User: A methionine lies beside a cluster of aromatic side chains on this target, a MerR family transcriptional regulator from Aeromicrobium. How does the starting minibinder meet that site?

Target sequence: MKVSELSRRTGVSIHRLRRWEAAGLVQAHRDGRGVRHFDDAAVRVVTFVAMARDLGFGLDRIGRIAPGYAAGRVSIDEYVGHLQTRLTEIDAQIAELQEQRRRVVDHVAWFDARRPHPLEESP

Starting binder: MSEEIKKEVKSDIEALKELGKEYRKAVKKLKNGDGGDKEDLEFYIYILKYRMKQILKRILRRIRKSLR

Co-folded model of the target and the binder:
């Protein structure tokens, strides 16, 4: 199938499919005229890539997983390991954001304490 | 709803229909034992369900945004 049919069948934009193909995440095959085609197995790979992207996996990590997944060599246990690593990354990101939030709170307090207060608000 | 939002929702509904066909085909293979490795097929079925939920959430988000 051409990229437009793959897009229709998977709900992934043509722009994303072309980027993913260029990055090696999904394979195209050339016909006898050199025109790129995707076989039906590409639906399987694209749905996996779309899920992994939604979970926040980077393209480089998906590139290490997707070929094995396409070949049926990525077990559920192996994928659970990748998910557990992703959870650890998410937890670290939450902690970093919480620390950044504390710094913003401190800045708000410093500047708010020096903000002019109109006398009309006095009792 | 804008014509652009209507087109996007229509495209997503079509993708839901197509992924639903993939899901039913995979479930039939699992039930019949026809699809090769059982674990691999269960993995694929899970991914298809996840993807359909993801698309449905996108449709709903677009509809809610258009009402505001």
């Amino acid at each position: 199938m051409k990229v437009s049919e793959l897009s229709r069948r998977t709900g992934v934009s043509i722009h994303r499919l072309r980027r993913w193909e260029a990055a090696g995440l999904v394979q195209a095959h050339r016909d006898g005229r050199g025109v790129r085609h995707f076989d039906d197995a590409a639906v399987r790979v694209v749905t996996f890539v779309a899920m992994a992207r939604d979970l926040g996996f980077g393209l480089d990590r998906i590139g290490r997983i997707a070929p094995g997944y396409a070949a049926g060599r990525v077990s559920i246990d192996e994928y659970v390991g990748h998910l557990q690593t992703r959870l650890t990354e998410i937890d670290a990101q939450i902690a970093e954001l919480q620390e950044q939030r504390r710094r913003v709170v401190d800045h708000v307090a410093w500047f708010d304490a020096r903000r002019p207060h109109p006398l009309e608000e006095s009792p | 709803m804008s014509e652009e939002i209507k087109k996007e929702v229509k495209s997503d509904i079509e993708a839901l229909k197509e992924l639903g066909k993939e899901y039913r085909k995979a479930v039939k293979k699992l039930k019949n034992g026809d699809g090769g490795d059982k674990e691999d097929l269960e993995f694929y079925i899970y991914i298809l369900k996840y993807r359909m939920k993801q698309i449905l959430k996108r449709i709903l988000r677009r509809i809610r945004k258009s009402l505001r």

Reply: The binder's second helix lays F43, I47 and Y50 along the hydrophobic patch around that methionine, target M51. Its first helix pairs glutamates with target R8 and R9. All structures and outcomes here come from computation, with nothing measured experimentally.

User: Call the best design so far the reference. What do the binder replacements D37→E and E42→T do?

Reply: Neither D37, in the loop, nor E42, in the second helix, has a steady target contact. Predicted affinity rises, and this variant becomes the reference. The new residues also lack steady partners. Binder L19 now rests against target T10, but the contacts leave the cause unclear.

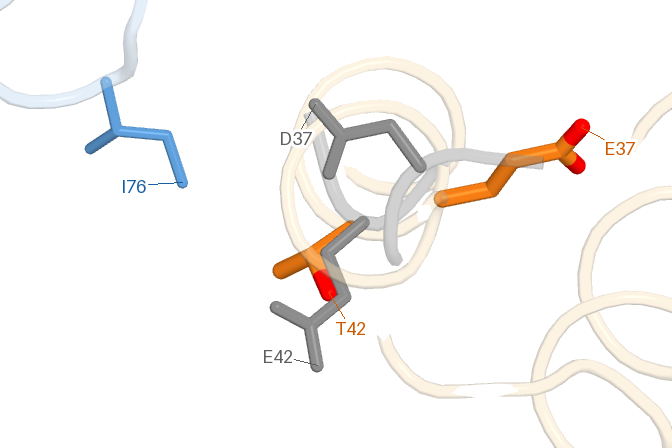
E42→T and D37→E with target I76, showing old side chains in gray, new ones in orange and target residues in blue. These views use one predicted model apiece and draw its polar contacts as dashes; only those that persist from model to model count as bonds in the text.

User: What about I47→E with S66→A?

Reply: I47 nestles among target T47, F48, M51 and Y69, while S66 has no lasting contact. Predicted affinity falls sharply, and the binder cannot be placed reliably. Burying a charge in that hydrophobic patch is the likely cost.

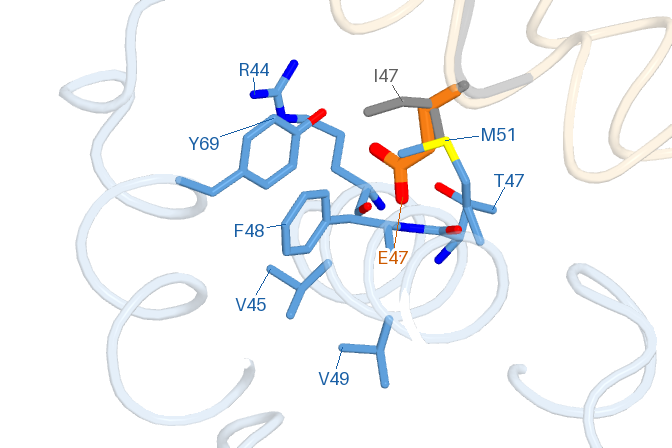
I47→E overlaid on the reference pose, with target T47, F48, M51 and Y69.

User: And N32→K, I47→P and Q54→R?

Reply: I47 fills that same patch, Q54 lies against target D54, and N32 has no steady partner. By the model, this variant is much less likely to bind, and its placement is uncertain. Proline probably distorts the main binding helix, though its effect is not isolated.

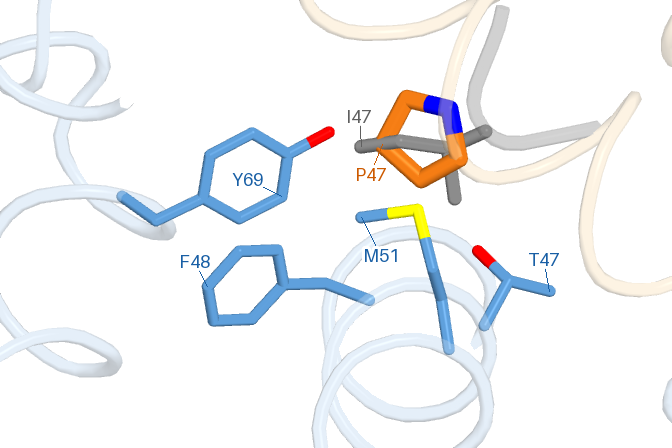
I47→P overlaid on the reference pose, with target T47, F48, M51 and Y69.

User: How do D40→E, Y44→D and Y46→V fare?

Reply: D40 forms a salt bridge with target R44, Y44 leans on that arginine, and Y46 touches target M51. Predicted affinity decreases greatly. Binder D44 takes over the bridge, E40 has no steady contact, and V46 still reaches the methionine. The binder shifts, gaining packing against target T47, V74 and I76 but losing it at target R8, R9 and T10. The bulky tyrosines may help seat both helices together.

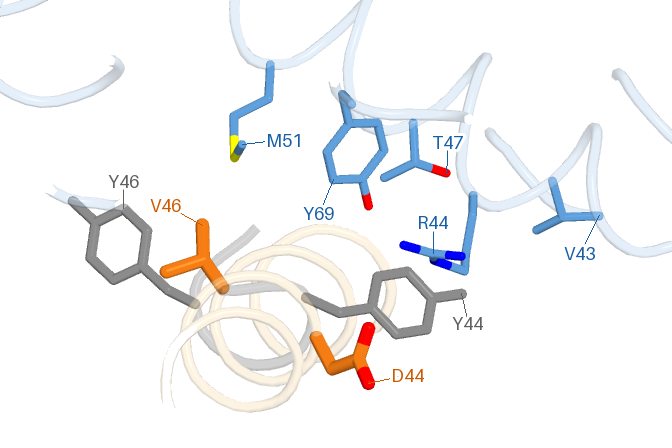
Y44→D and Y46→V with target R44, T47 and M51.

User: What follows from E18→K, F43→Y and R51→K?

Reply: E18 touches target R9, and F43 sits among target Y69, I76 and Y79. R51 lies against target A50 and hydrogen-bonds to the backbone of target T10 and G11. Predicted affinity falls steeply, with no dependable complex. Each replacement could contribute: K18 faces arginines, Y43 brings a hydroxyl into a hydrophobic pocket, and K51 lacks arginine's branched hydrogen-bonding group.

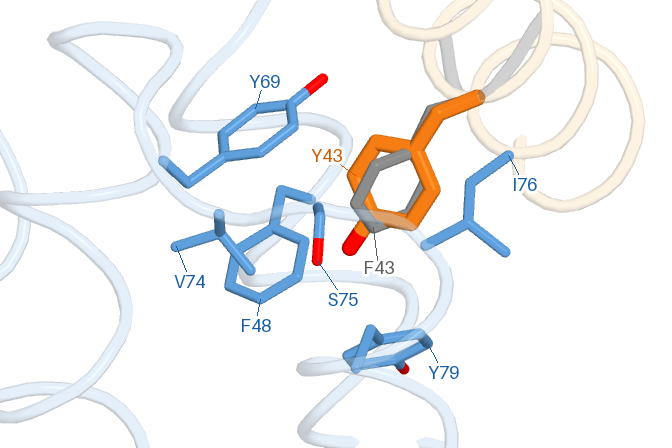
F43→Y overlaid on the reference pose, with target Y69, I76 and Y79.

User: What about Y44→E, R51→M and Q54→R?

Reply: Y44 rests on target R44, R51 bonds to the target backbone, and Q54 meets target D54. Predicted affinity decreases. E44 and R54 form salt bridges with their predecessors' partners, and the new methionine touches target A50 and M51. However, the backbone bonds vanish, binder Y46 leaves target M51, and R54 approaches the like charge of target R16. These costs seem to outweigh the bridges.

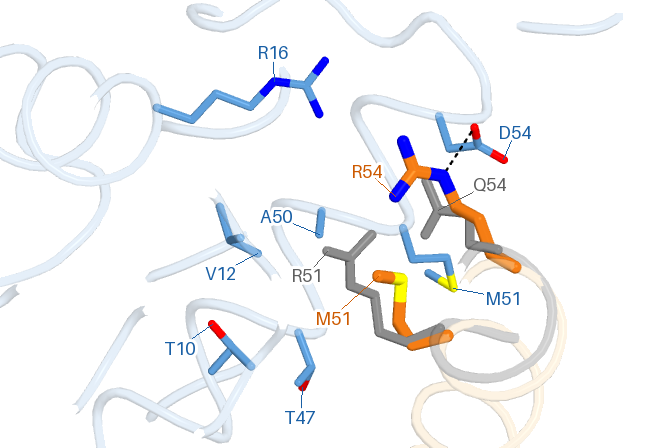
R51→M and Q54→R with target T10, R16, A50, M51 and D54.

User: And L19→E with I55→Y?

Reply: L19 contacts target T10, while I55 only grazes target T10 and G11. The model finds binding far less likely and settles on no reliable arrangement. A charge and a bulkier ring may disturb packing beside this target loop.

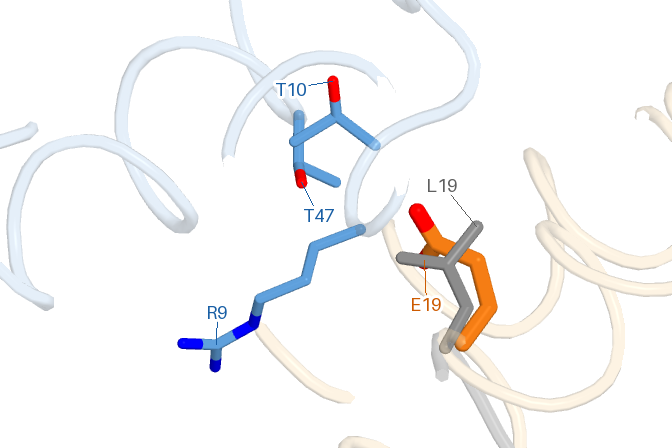
L19→E with target R9, T10 and T47.

User: What happens with L19→Y, F43→M and Y50→F?

Reply: L19 touches target T10, and F43 meets target Y69, I76 and Y79. Y50 covers target M51, D54 and L55, hydrogen-bonding to the aspartate. Predicted affinity increases, and all three replacements enter the reference.

Y19 packs against target T10 and T47, hydrogen-bonding to the former's backbone and to the latter. M43 and F50 retain the earlier packing partners, although F50 gives up the hydrogen bond. Binder R51 gains contact with target T47, while Y46 loses target M51. The tyrosine's reach and hydroxyl plausibly help, as may methionine's flexibility, but the credit cannot be divided.

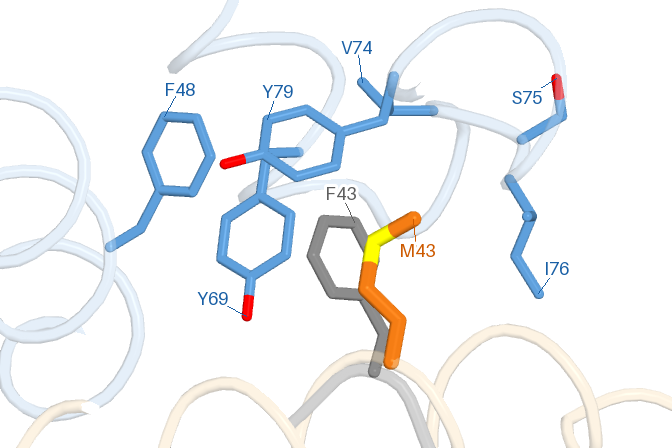
F43→M with target F48, Y69, I76 and Y79.

User: From there, what do E39→Q and Y46→L do?

Reply: E39 lies against target S75 and I76 and hydrogen-bonds to the latter's backbone. Y46 now has no steady partner. Predicted affinity falls a long way. Q39 keeps only target S75, while L46 touches target I76. Binder F50 loses target D54, and binder Q54 loses a bond to the backbone of target A50. A carboxylate may suit the exposed backbone at the start of the target helix better than an amide does.

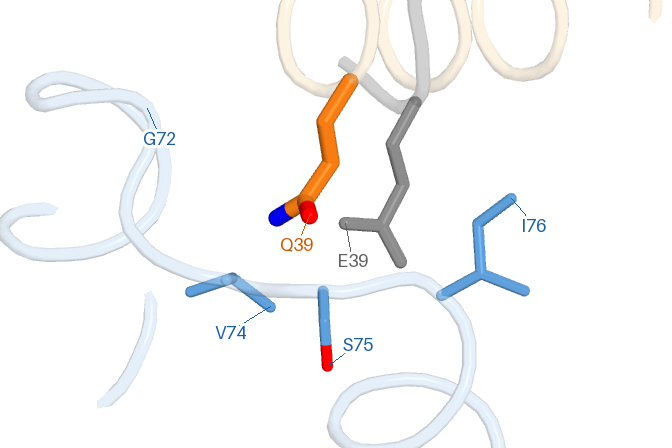
E39→Q with target V74, S75 and I76.

User: How about M43→F with L48→W?

Reply: M43 occupies the pocket of target Y69, I76 and Y79, and L48 just brushes target T47. Predicted affinity decreases sharply, leaving no trustworthy pose. Phenylalanine fits that pocket in the starting design, so crowding by tryptophan is the stronger suspect.

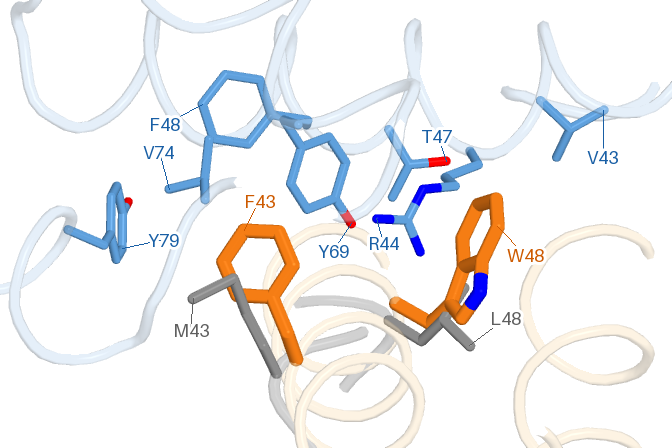
M43→F and L48→W overlaid on the reference pose, with target T47, Y69 and Y79.

User: And E22→D with E39→K?

Reply: E22 forms a salt bridge with target R9 and touches target V43, while E39 holds target S75 and I76. This variant is less likely to bind, by the model. The shorter D22 keeps the bridge but loses the valine, and K39 has no steady contact. Lost reach and the missing backbone bond probably both matter.

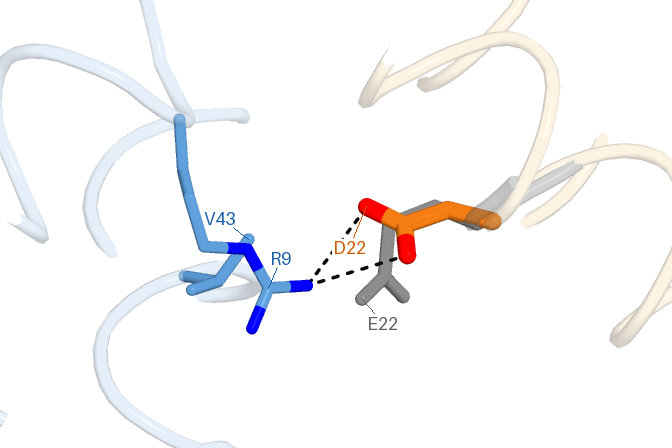
E22→D with target R9 and V43.

User: What comes of E39→Q, M43→F and Q54→R?

Reply: E39 and M43 both contact target I76, while Q54 touches target D54 and bonds to the backbone of target A50. Predicted affinity falls. Q39 disengages, F43 keeps only target Y69 and Y79, and R54 trades the backbone bond for a salt bridge with target D54. Weaker packing around the target's isoleucine may contribute.

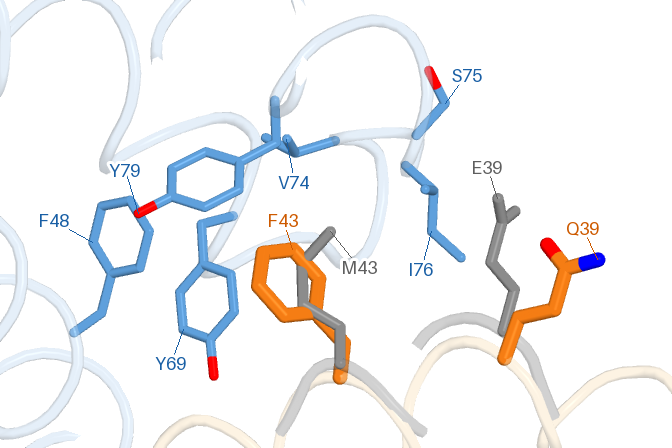
M43→F and E39→Q with target Y69, S75, I76 and Y79.

User: What about Y19→K, F50→W and R51→F?

Reply: Y19 and R51 both bond to the backbone of target T10, and F50 covers target M51, D54 and L55. Binding becomes much less likely in the model, and no clear pose emerges. Phenylalanine cannot supply arginine's hydrogen bonds, lysine lacks tyrosine's ring, and tryptophan may be too large, so any could be responsible.

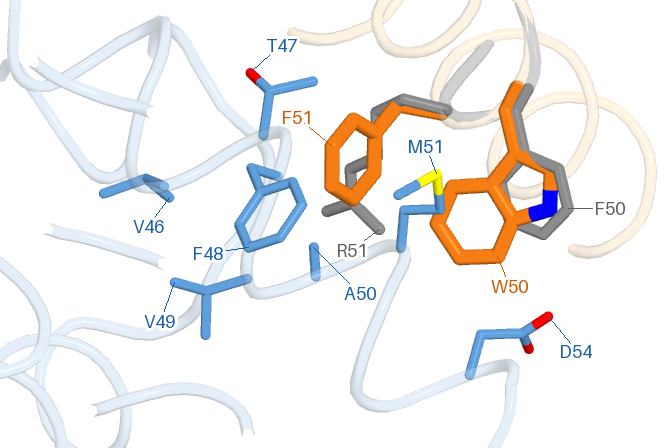
F50→W and R51→F overlaid on the reference pose, with target T47, A50, M51 and D54.

User: And Y46→L, F50→Y and Q54→R?

Reply: Y46 lacks a steady contact, while F50 and Q54 both meet target D54. Predicted affinity decreases greatly, and the binder's position is unresolved. The contacts do not explain this, especially as the starting design accommodates Y50.

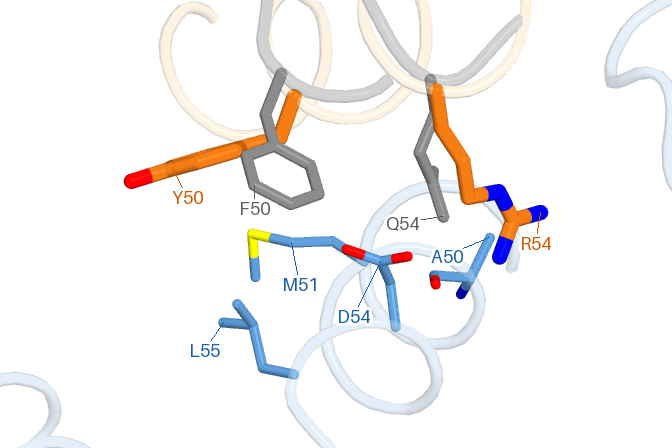
F50→Y and Q54→R overlaid on the reference pose, with target A50, M51, D54 and L55.

User: What if F50→Y and Q54→R come with E39→Q instead?

Reply: F50 and Q54 again start against target D54, with E39 bonded to the backbone of target I76. Predicted affinity falls. Q39 keeps its packing without that bond. Y50 hydrogen-bonds to target D54 but loses target L55, and R54 forms a salt bridge with the aspartate but loses target A50. The drop is milder than the previous variant's, suggesting that binder Y46 matters indirectly.

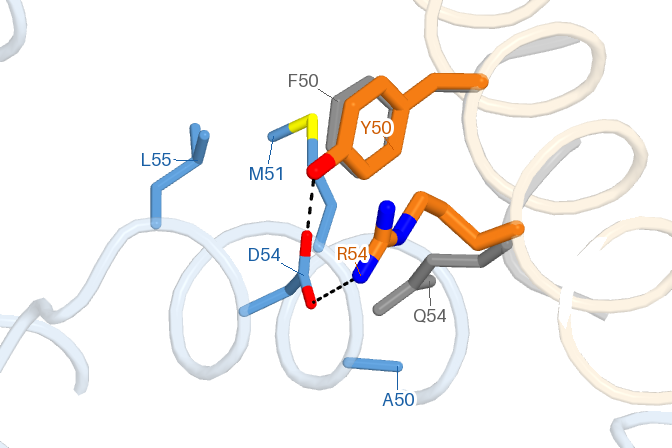
F50→Y and Q54→R with target A50, M51, D54 and L55.

User: How do L48→Q and F50→W fare?

Reply: L48 skims target T47, and F50 rests on target M51, D54 and L55. Predicted affinity falls steeply, with no reliable docking. Tryptophan may overfill its site, or glutamine may weaken the binder's own hydrophobic packing.

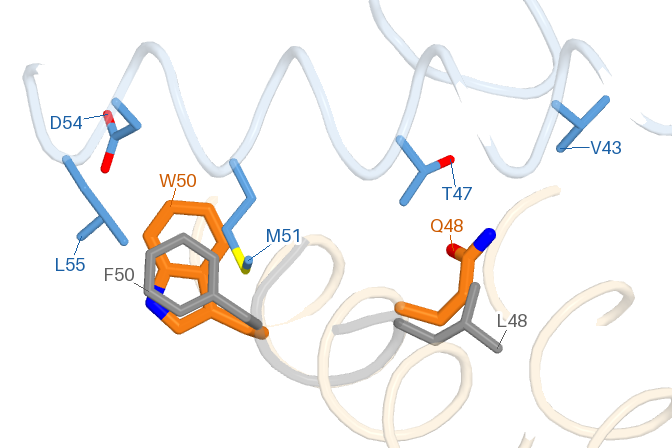
F50→W and L48→Q with target T47, M51, D54 and L55.

User: What about A15→H, Y19→S and Y44→D?

Reply: A15 lightly touches target R8 through G11, Y19 bonds to target T10 and T47, and Y44 leans on target R44. By the model, this variant is far less likely to bind, and its contacts cannot be assigned. Histidine may crowd the target, while serine and aspartate remove broad packing surfaces.

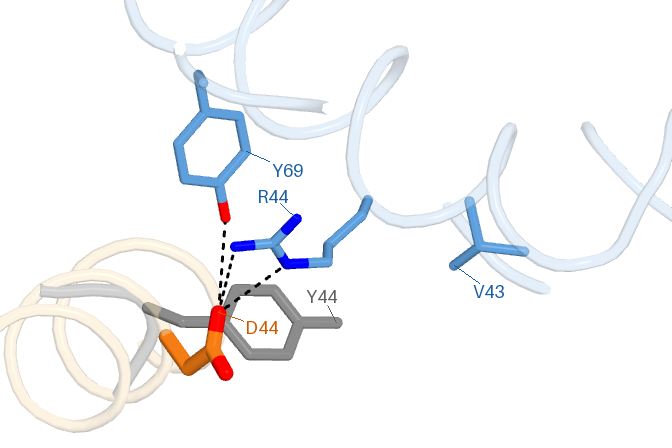
Y44→D with target V43, R44 and Y69.

User: And D40→K with Y44→E?

Reply: Both old residues engage target R44, D40 through charge and Y44 through packing. Predicted affinity decreases sharply, without a convincing complex. Lysine probably repels the arginine, and glutamate apparently cannot compensate.

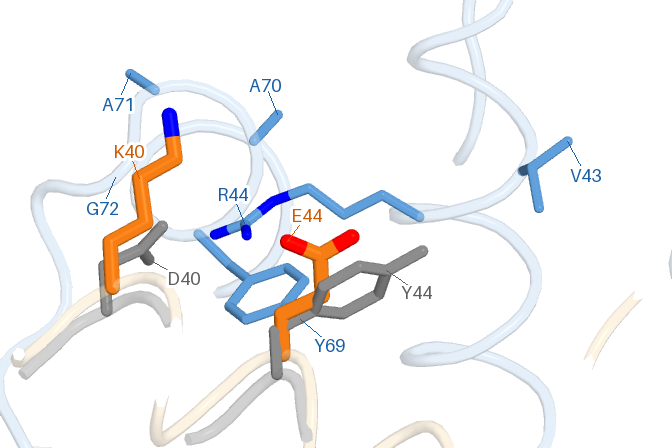
Y44→E and D40→K overlaid on the reference pose, with target V43, R44 and Y69.

User: Which design is best overall?

Reply: It carries L19→Y, D37→E, E42→T, F43→M and Y50→F. Its predicted affinity is far above the starting design's, and its interface is modelled with confidence.

Final binder: MSEEIKKEVKSDIEALKEYGKEYRKAVKKLKNGDGGEKEDLTMYIYILKFRMKQILKRILRRIRKSLR

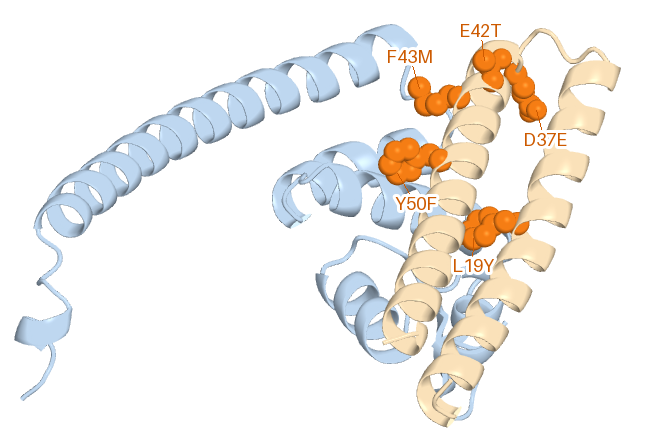
The final complex, with the target pale blue, the binder pale orange and side chains that differ from the start as orange spheres.

User: What does this target want from a binder?

Reply: The predictions favor a hydrophobic stripe of binder M43, I47 and F50 across target F48, M51, L55, Y69, I76 and Y79. Around it, they favor side chains that hydrogen-bond to the target backbone: binder Y19, E39, R51, Q54 and R58. Acids suit the arginines at the rim, with binder E14, E18 and E22 facing target R8 and R9, and D40 joining the ring of Y44 at target R44.

They disfavor charge or proline at binder position 47, tryptophan at 48 or 50, acids at 44, arginine at 54, and losing E39, Y46 or R51. These replacements all come in combinations, so each warning is an inference. Still, no variant that gains a salt bridge while giving up ring packing or a backbone hydrogen bond raises predicted affinity.